# Side-chain replacements in a nanobody directed at a Castellaniella antitoxin domain

The site on the target, an Xre/MbcA/ParS toxin-binding domain-containing antitoxin protein from Castellaniella, posed a mixed chemical problem. Acidic and basic side chains lay close together beside a nonpolar helical surface, so a binder had to cover hydrocarbon while accommodating charges of both signs. All structures and effects on binding were computed estimates, not measurements.

Target sequence: MNEYMALESVDIIDVVRMGVPALAIDDLARGMGVPSARLITWMGWPVAAIERKIRARSALSKAAGGQVFLLIQLISQIQQMVNESGNPDGFDAAAWLGNWLTELNPALGCVSPGEYMDTAAGFSLLSDTLARMQSGAYV

Starting nanobody: QVQLVESGGGLVQSGDSLRLSCTASGRVSSISYIGWYRQAPGKRRELVADISSDGSTNYADSVKGRFTISRDNTKDTVYLQMNSLKPEDTAVYYCNALVRFSLRRYWGKGTQVTVSS

Computed backbone of the complex, before any changes:
């Protein structure tokens, strides 16, 4: 079972009412094996302001919350790709993504993929890049 | 898919201690943070304390030094030890869990704590 699947519709009401918790950033960074400050910087957010929201357990803005959803969807995409094409036992999609985002990528002009997480178009590029990697593995 | 059951609330006098328990069931291995919020009449629900799956704790400023959160990993239970209770601590105390990566929060039904002067 893919534990990173997109939010189920029954719980979306709670997320809408409370907003995406800033604590989710700390949780994601831990799962990805990257410092929270780096994840915040990649998302294009002011580090000190977001860290205050995390400590206060407050909600993110609608726009920042949307970027968190996109990141979770990217993790889910990776887990799904492994579930469909291999042995998912022991695979950690969040940790894999954390490493992949950090390293320079020739297909992206030798920048780290994390630099594209500040816009929805950037997330689309990352999703497409990952999909092409799977397709190339089958060729 | 996570259920939370609180216990241990009650009526006590100022200066007394009380211990709340929250037992989690269902997909408990997916919980990344678990802890306590409280809501006094006419006020917004506020954080009291929580503990991460790694054991890191966080406290609201109003309870630091008086309240202690702890976890029994073998019983899937989180405890809130409340010392030096004040009338201002009177509230319904809710257990809350954040599930890893799903952005879902699960809430218990709440337990009443009343501190008389």
């Amino acid at each position: 079972m893919n534990e990173y699947m997109a939010l189920e519709s029954v719980d979306i009401i709670d997320v809408v009412r409370m907003g995406v918790p800033a604590l989710a950033i700390d949780d994601l960074a831990r799962g990805m094996g990257v410092p929270s400050a780096r994840l915040i910087t990649w998302m294009g957010w002011p580090v000190a302001a977001i860290e205050r929201k995390i400590r206060a357990r407050s909600a993110l803005s609608k726009a920042a919350g949307g970027q968190v959803f996109l990141l979770i969807q990217l993790i889910s995409q990776i887990q799904q790709m492994v579930n469909e094409s291999g042995n998912p036992d022991g695979f950690d999609a969040a940790a894999w993504l954390g490493n992949w985002l950090t390293e320079l990528n020739p297909a992206l002009g030798c920048v780290s993929p994390g630099e594209y997480m500040d816009t929805a178009a950037g997330f689309s590029l990352l999703s497409d890049t990952l999909a092409r990697m799977q397709s190339g593995a089958y060729v | 898919q996570v259920q939370l059951v609180e216990s241990g609330g009650g009526l006590v006098q100022s200066g007394d201690s009380l211990r709340l328990s929250c037992t989690a069931s269902g997909r408990v291995s997916s919980i990344s943070y678990i802890g306590w919020y409280r809501q006094a009449p006419g006020k917004r629900r506020e954080l009291v304390a929580d503990i991460s799956s790694d054991g890191s704790t966080n406290y609201a400023d109003s309870v630091k030094g008086r309240f202690t959160i702890s976890r029994d990993n073998t019983k899937d239970t989180v405890y809130l030890q409340m010392n030096s209770l004040k009338p201002e601590d009177t509230a319904v105390y809710y257990c809350n869990a954040l599930v890893r990566f799903s952005l879902r929060r699960y809430w218990g039904k709440g337990t009443q704590v009343t501190v008389s002067s």

Residues were numbered sequentially along each chain, not by an antibody scheme. Initially, binder Phe101 and Leu103 in CDR3 covered nonpolar target residues, while binder Asp50, Asp54 and Arg104 formed salt bridges with target Arg57, Arg30 and Asp11, respectively. Each mutant was made from, and compared with, the best design so far, termed the reference.

(1) With D54Y/L98M, the binder was predicted to bind more strongly. In CDR2, Tyr54 exchanged the aspartate's salt bridge for packing against target Arg30 and hydrogen bonds to Arg30 and Asp26. In CDR3, Met98 kept the leucine's contact with target Leu23 and also reached Asp27. Binder Ser32 and Tyr33 lost hydrogen bonds to target Asp27 and Arg30, respectively. The gain could not be assigned to either replacement, and both were carried forward.

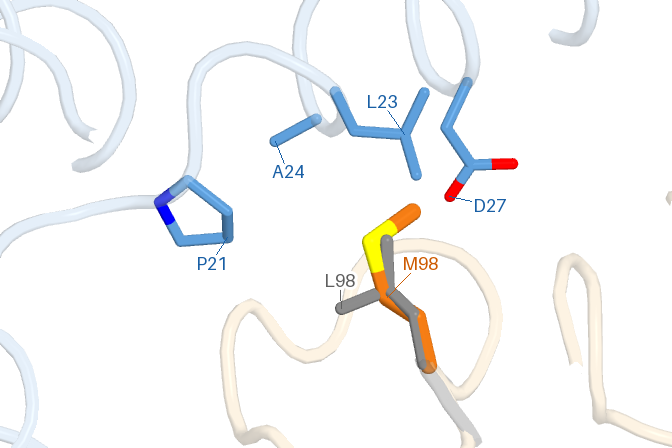
L98M near target Pro21, Leu23, Ala24 and Asp27, with the old side chain in gray, the new one in orange and target residues in blue. Dashes in these pictures mark polar contacts in a single prediction; the text goes by what most predictions agree on, which may be fewer bonds.

(2) Prediction placed S32E/R104K about level with the reference, which was retained. In CDR1, Ser32 had only grazed target Asp27; Glu32 formed a salt bridge with target Arg30 but brought like charge close to Asp27, effects that may have cancelled. In CDR3, Lys104 preserved the arginine's salt bridge to target Asp11.

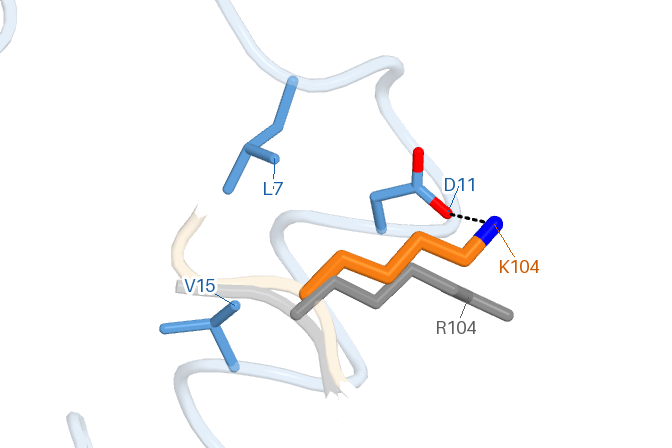
R104K beside target Leu7, Asp11 and Val15.

(3) After S30A, the predicted affinity was about the same, and the reference stood. Removing this CDR1 hydroxyl eliminated a hydrogen bond to target Glu3, while binder Ser32 regained its bond to target Asp27. The Glu3 bond appeared to be either of little value or readily compensated.

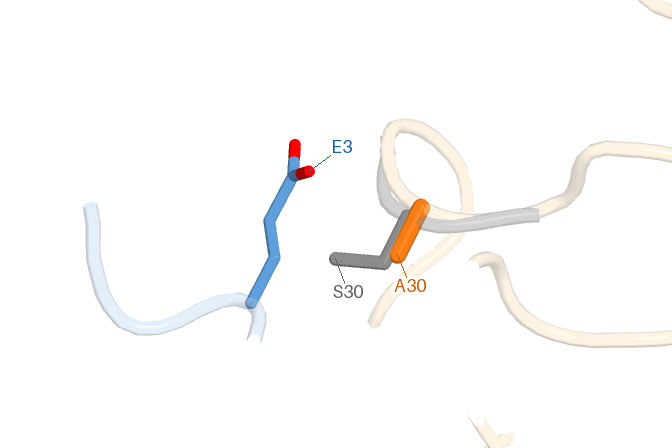
S30A and target Glu3.

(4) With Y54D/S102T, the binder was expected to bind less strongly, and the mutant was discarded. Asp54 still lay against target Arg30 but lacked the tyrosine's hydrogen bonds and did not recover the original salt bridge. In CDR3, Thr102, like serine, made only marginal contact around target Leu7. Binder Ser32 and Tyr33 regained hydrogen bonds, yet the loss of Tyr54 plausibly outweighed them.

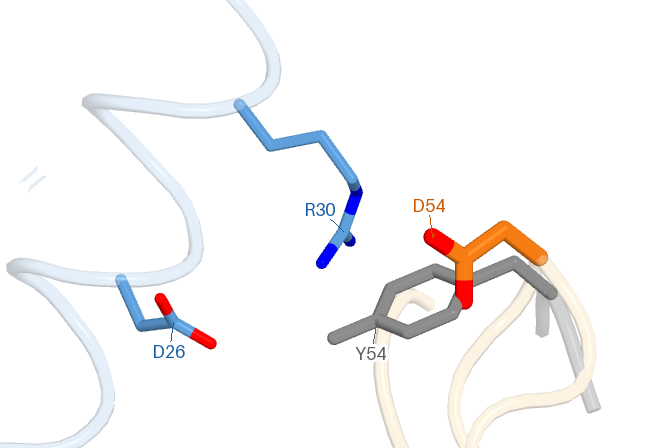
Y54D beside target Asp26 and Arg30.

(5) S30G/D50N ranked far below the reference in predicted binding and was rejected. No reliable pose was obtained, so new contacts could not be assessed. Binder Ser30 had hydrogen-bonded to target Glu3, and Asp50 in CDR2 had paired with target Arg57. Asparagine resembles aspartate in shape but lacks its charge, making the loss of that salt bridge a likely cause.

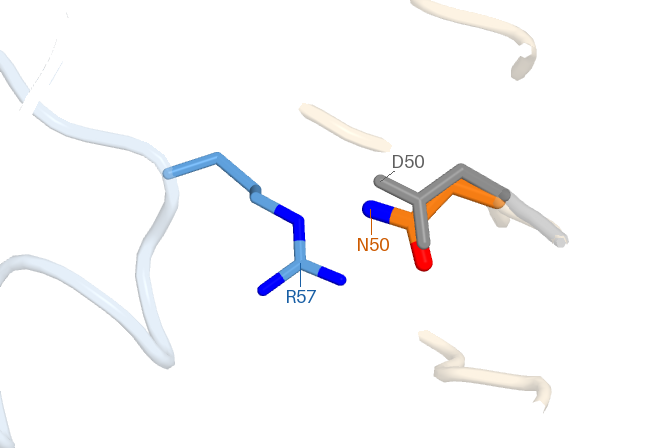
D50N overlaid on the reference pose, with target Arg57.

(6) After Y54F/S102Y, the computed affinity was lower, and neither replacement was kept. Binder Phe54 still packed against target Arg30 but, without a hydroxyl, lost the hydrogen bonds to Asp26 and Arg30. Binder Tyr102 made fuller contact than serine, lying against target Glu3 and Leu7. The result suggested that a ring alone was insufficient at position 54, although a penalty from Tyr102 could not be excluded.

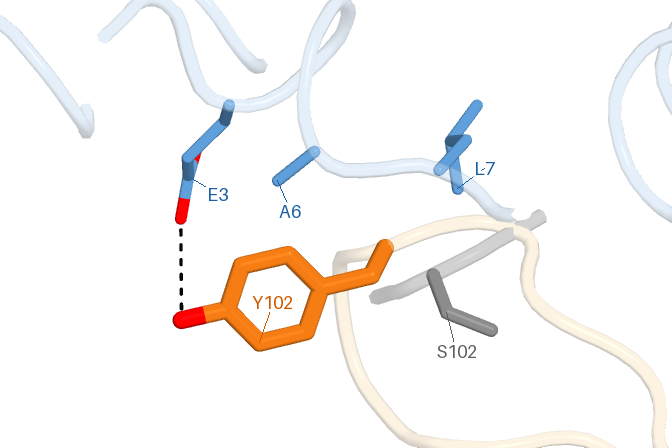
S102Y beside target Glu3, Ala6 and Leu7.

(7) With S30G alone, the binder was predicted to bind about as strongly, leaving the reference unchanged. Glycine gave up the serine's hydrogen bond and only brushed target Glu3. This agreed with S30A and pointed to D50N as the main source of the loss in mutant 5.

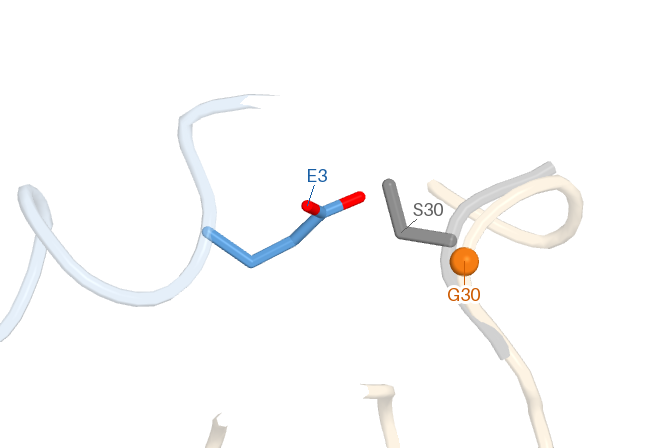
S30G and target Glu3.

(8) Prediction put Y54T/L103K far below the reference, and it was dropped. The complex could not be modelled with confidence. Binder Leu103 had occupied a nonpolar patch formed by target Leu7, Val15, Val20, Val68 and Ile72, where burying a lysine charge would probably be costly. Binder Thr54 also lacked the ring and reach with which tyrosine had engaged target Asp26 and Arg30, so both replacements may have contributed.

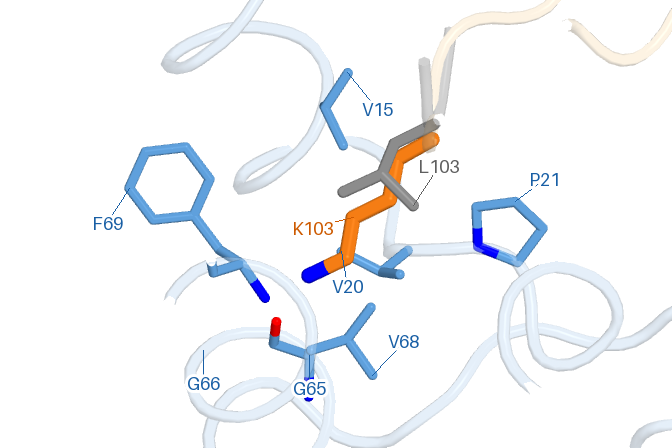
L103K overlaid on the reference pose, with target Val15, Val20, Pro21, Val68 and Phe69.

(9) After M98G/R100W, the predicted affinity was far lower, with no dependable pose, and the reference was kept. Glycine removed the side chain that had covered target Leu23 and Asp27 and may have loosened CDR3. In the same loop, tryptophan replaced an arginine lying at the fringe of target Glu3 and Asp27, adding bulk and removing a complementary charge. The two effects were not separable.

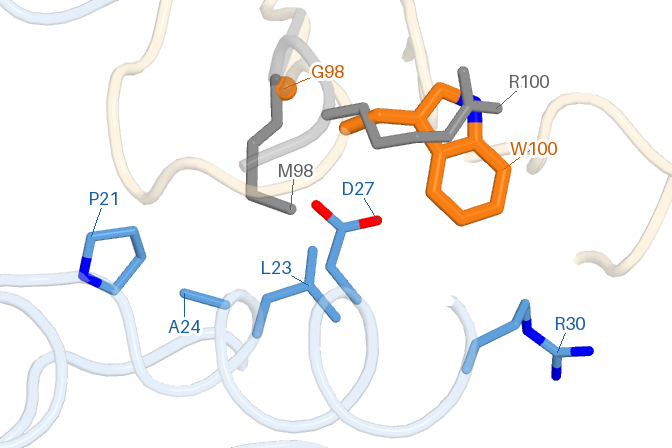
M98G/R100W overlaid on the reference pose, with target Pro21, Leu23, Ala24, Asp27 and Arg30.

(10) With S32T/D50K, the binder was expected to bind far less strongly, and the mutant was set aside. Its position on the target was uncertain. S32T was a modest change to a residue in slight contact with target Asp27, whereas D50K put a positive charge in place of the partner of target Arg57. Repulsion there was the more plausible explanation.

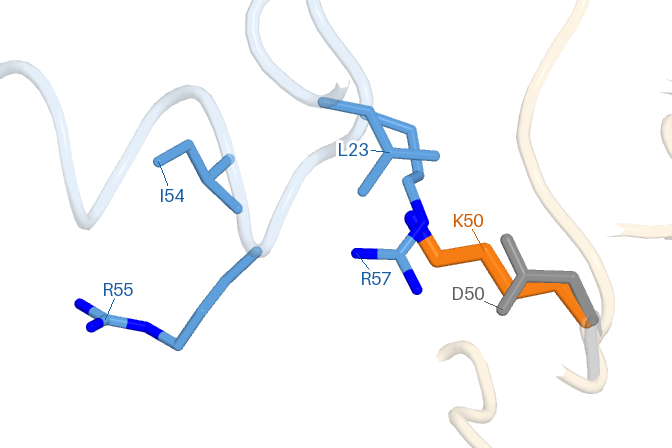
D50K overlaid on the reference pose, with target Leu23, Ile54, Arg55 and Arg57.

(11) R27K/Y33Q fell far below the reference in predicted binding, gave no trustworthy pose and was not pursued. Both replacements lay in CDR1. Binder Arg27 had rested against target Met1, and lysine conserved its charge. Binder Tyr33 had packed against target Leu23 while hydrogen-bonding to Asp26; glutamine can form hydrogen bonds but has no ring, and was probably the more disruptive change.

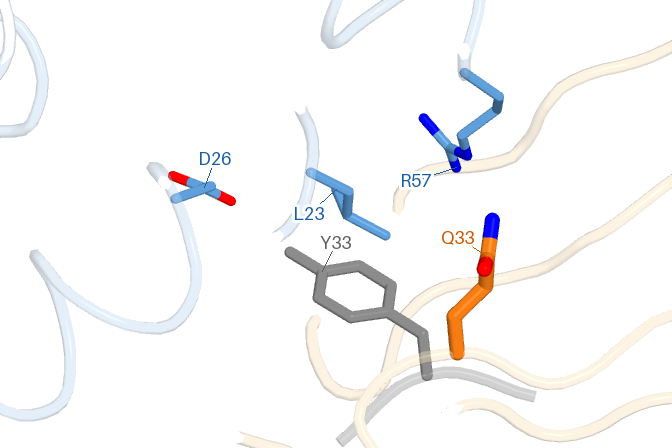
Y33Q beside target Leu23, Asp26 and Arg57.

(12) After D50W/R100L, the computed affinity was far lower, and the reference remained. No reliable binding arrangement emerged. Tryptophan removed the acidic partner of target Arg57, and leucine removed a positive charge near target Glu3 and Asp27. The outcome fitted a need for acid at binder position 50, although R100L may have shared responsibility.

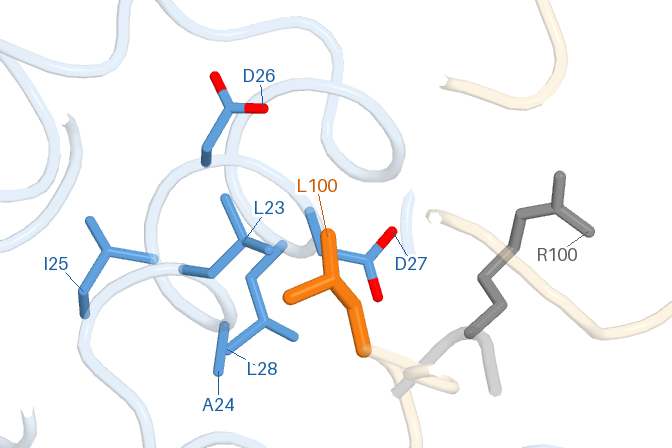
R100L overlaid on the reference pose, with target Leu23, Ala24, Asp26 and Asp27.

(13) With N58E/M98L, the binder was predicted to bind more strongly, and this mutant became the reference. In CDR2, Glu58 packed against target Arg57 as asparagine had; its charge may have helped, although no salt bridge was seen. The restored Leu98 kept contact with target Leu23 but not Asp27. Binder Ser32 and Tyr54 gained hydrogen bonds to target Asp27, while the backbone of binder Phe101 lost one. Neither replacement was isolated, but Met98 was evidently dispensable.

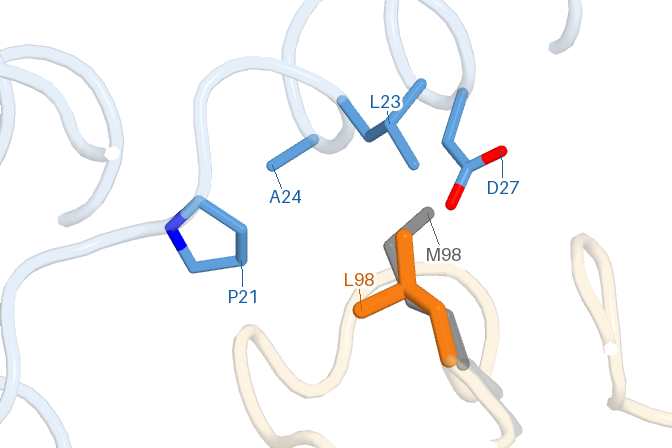
M98L beside target Pro21, Leu23, Ala24 and Asp27.

(14) Prediction placed R27D below the reference, and it was not adopted. Binder Arg27 had made only glancing contact with target Glu3, and the aspartate made no persistent contact, while binder Phe101 recovered its backbone hydrogen bond. The contacts did not explain the decline; longer-range repulsion from the acidic Glu3 was one possibility.

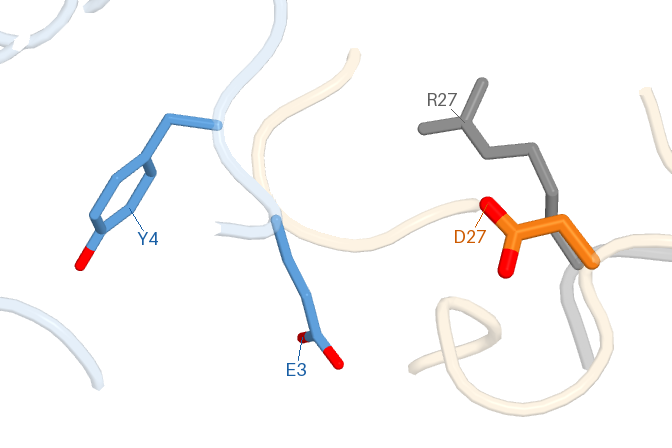
Binder replacement R27D near target Glu3 and Tyr4.

(15) After Y54G/R100K, the predicted affinity was far lower, and the mutant was rejected. Binder Gly54 lost both the packing against target Arg30 and the hydrogen bond to Asp27. Binder Lys100 only skimmed target Asp27, against which arginine had packed. The pose shifted, and binder Leu103 lost contact with target Val15, although Phe101 regained its backbone bond. Both replaced side chains may have helped to seat the nanobody.

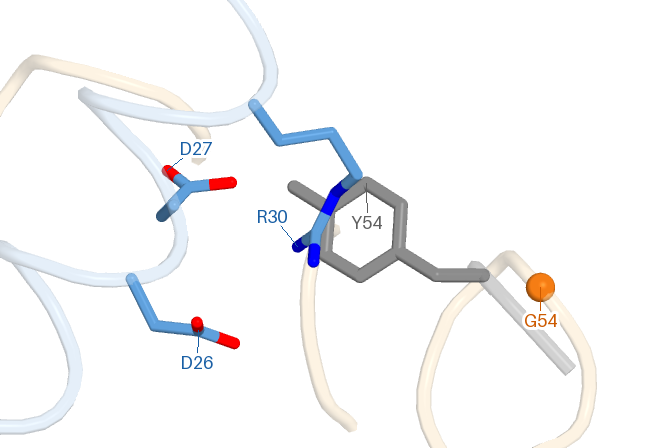
Y54G near target Asp26, Asp27 and Arg30.

(16) With F101Y, the binder was expected to bind more strongly, and the replacement was carried forward. The CDR3 ring retained its packing against target Asp27 and Leu28 and now also met Glu3 and Tyr4. This single replacement accounted for the gain, probably through broader coverage of a partly polar surface, since no new hydrogen bond was seen.

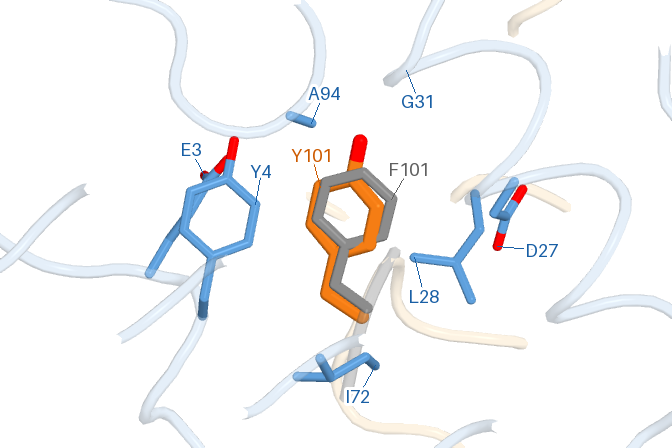
F101Y among target Glu3, Tyr4, Asp27, Leu28, Gly31, Ile72 and Ala94.

(17) Y33I/L103F ranked far below the reference in predicted binding and was discarded. Binder Ile33 kept contact with target Leu23 and Arg57 but lost the hydrogen bond to Asp26. Binder Phe103 gained target Val15, Pro21 and Ala24 while losing Val68 and Ile72, suggesting that the ring sat differently from leucine. Binder Tyr54 switched its hydrogen bond from target Asp27 to Asp26, and Tyr101 bonded to the Asp27 backbone, but binder Leu98 and Arg105 lost their packing against target Leu23 and Pro21. Either replacement could have driven this rearrangement.

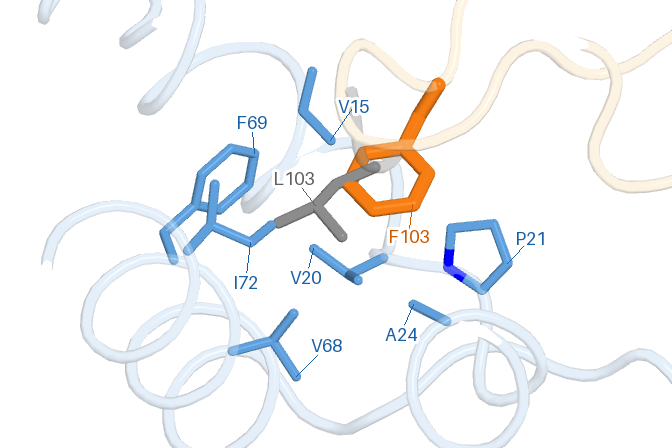
L103F among target Val15, Val20, Pro21, Ala24, Val68, Phe69 and Ile72.

The best design was mutant 16, which differed from the start by D54Y/N58E/F101Y. Its interface was modelled with confidence, and its predicted binding was far stronger than that of the starting nanobody.

Final sequence: QVQLVESGGGLVQSGDSLRLSCTASGRVSSISYIGWYRQAPGKRRELVADISSYGSTEYADSVKGRFTISRDNTKDTVYLQMNSLKPEDTAVYYCNALVRYSLRRYWGKGTQVTVSS

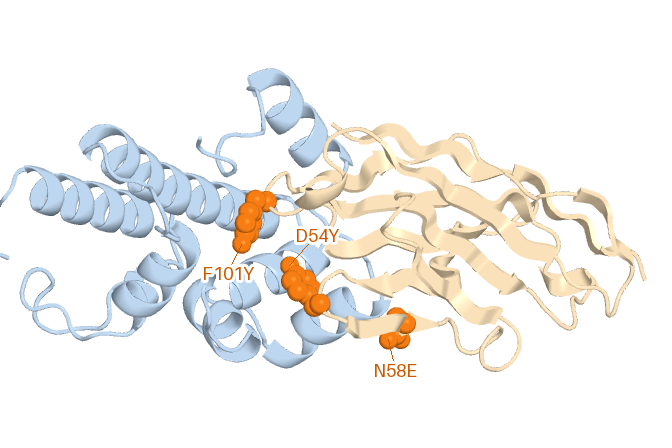
The final complex, with the target in pale blue, the binder in pale orange and side chains that differ from the start as orange spheres.

Overall, the predictions favored binder tyrosines where nonpolar and charged target surfaces met: Tyr33 at Leu23 and Asp26, Tyr54 at Asp27 and Arg30, and Tyr101 at Glu3, Tyr4, Asp27 and Leu28. They favored binder Leu103 in the patch formed by target Val20, Val68, Phe69 and Ile72, and leucine or methionine at binder position 98 against target Leu23. Target Arg57 was best served by binder Asp50, with Glu58 alongside, and target Asp11 by arginine or lysine at binder position 104. Binder Arg100 remained beside target Asp27, whereas position 30 tolerated alanine or glycine.

The predictions disfavored removing the acid at binder position 50, replacing Tyr33, Tyr54 or Arg100, placing a charge or an aromatic ring at 103, truncating 98 to glycine, and introducing aspartate at 27. Except for the last, these cautions rested on paired replacements and were less certain for any single position.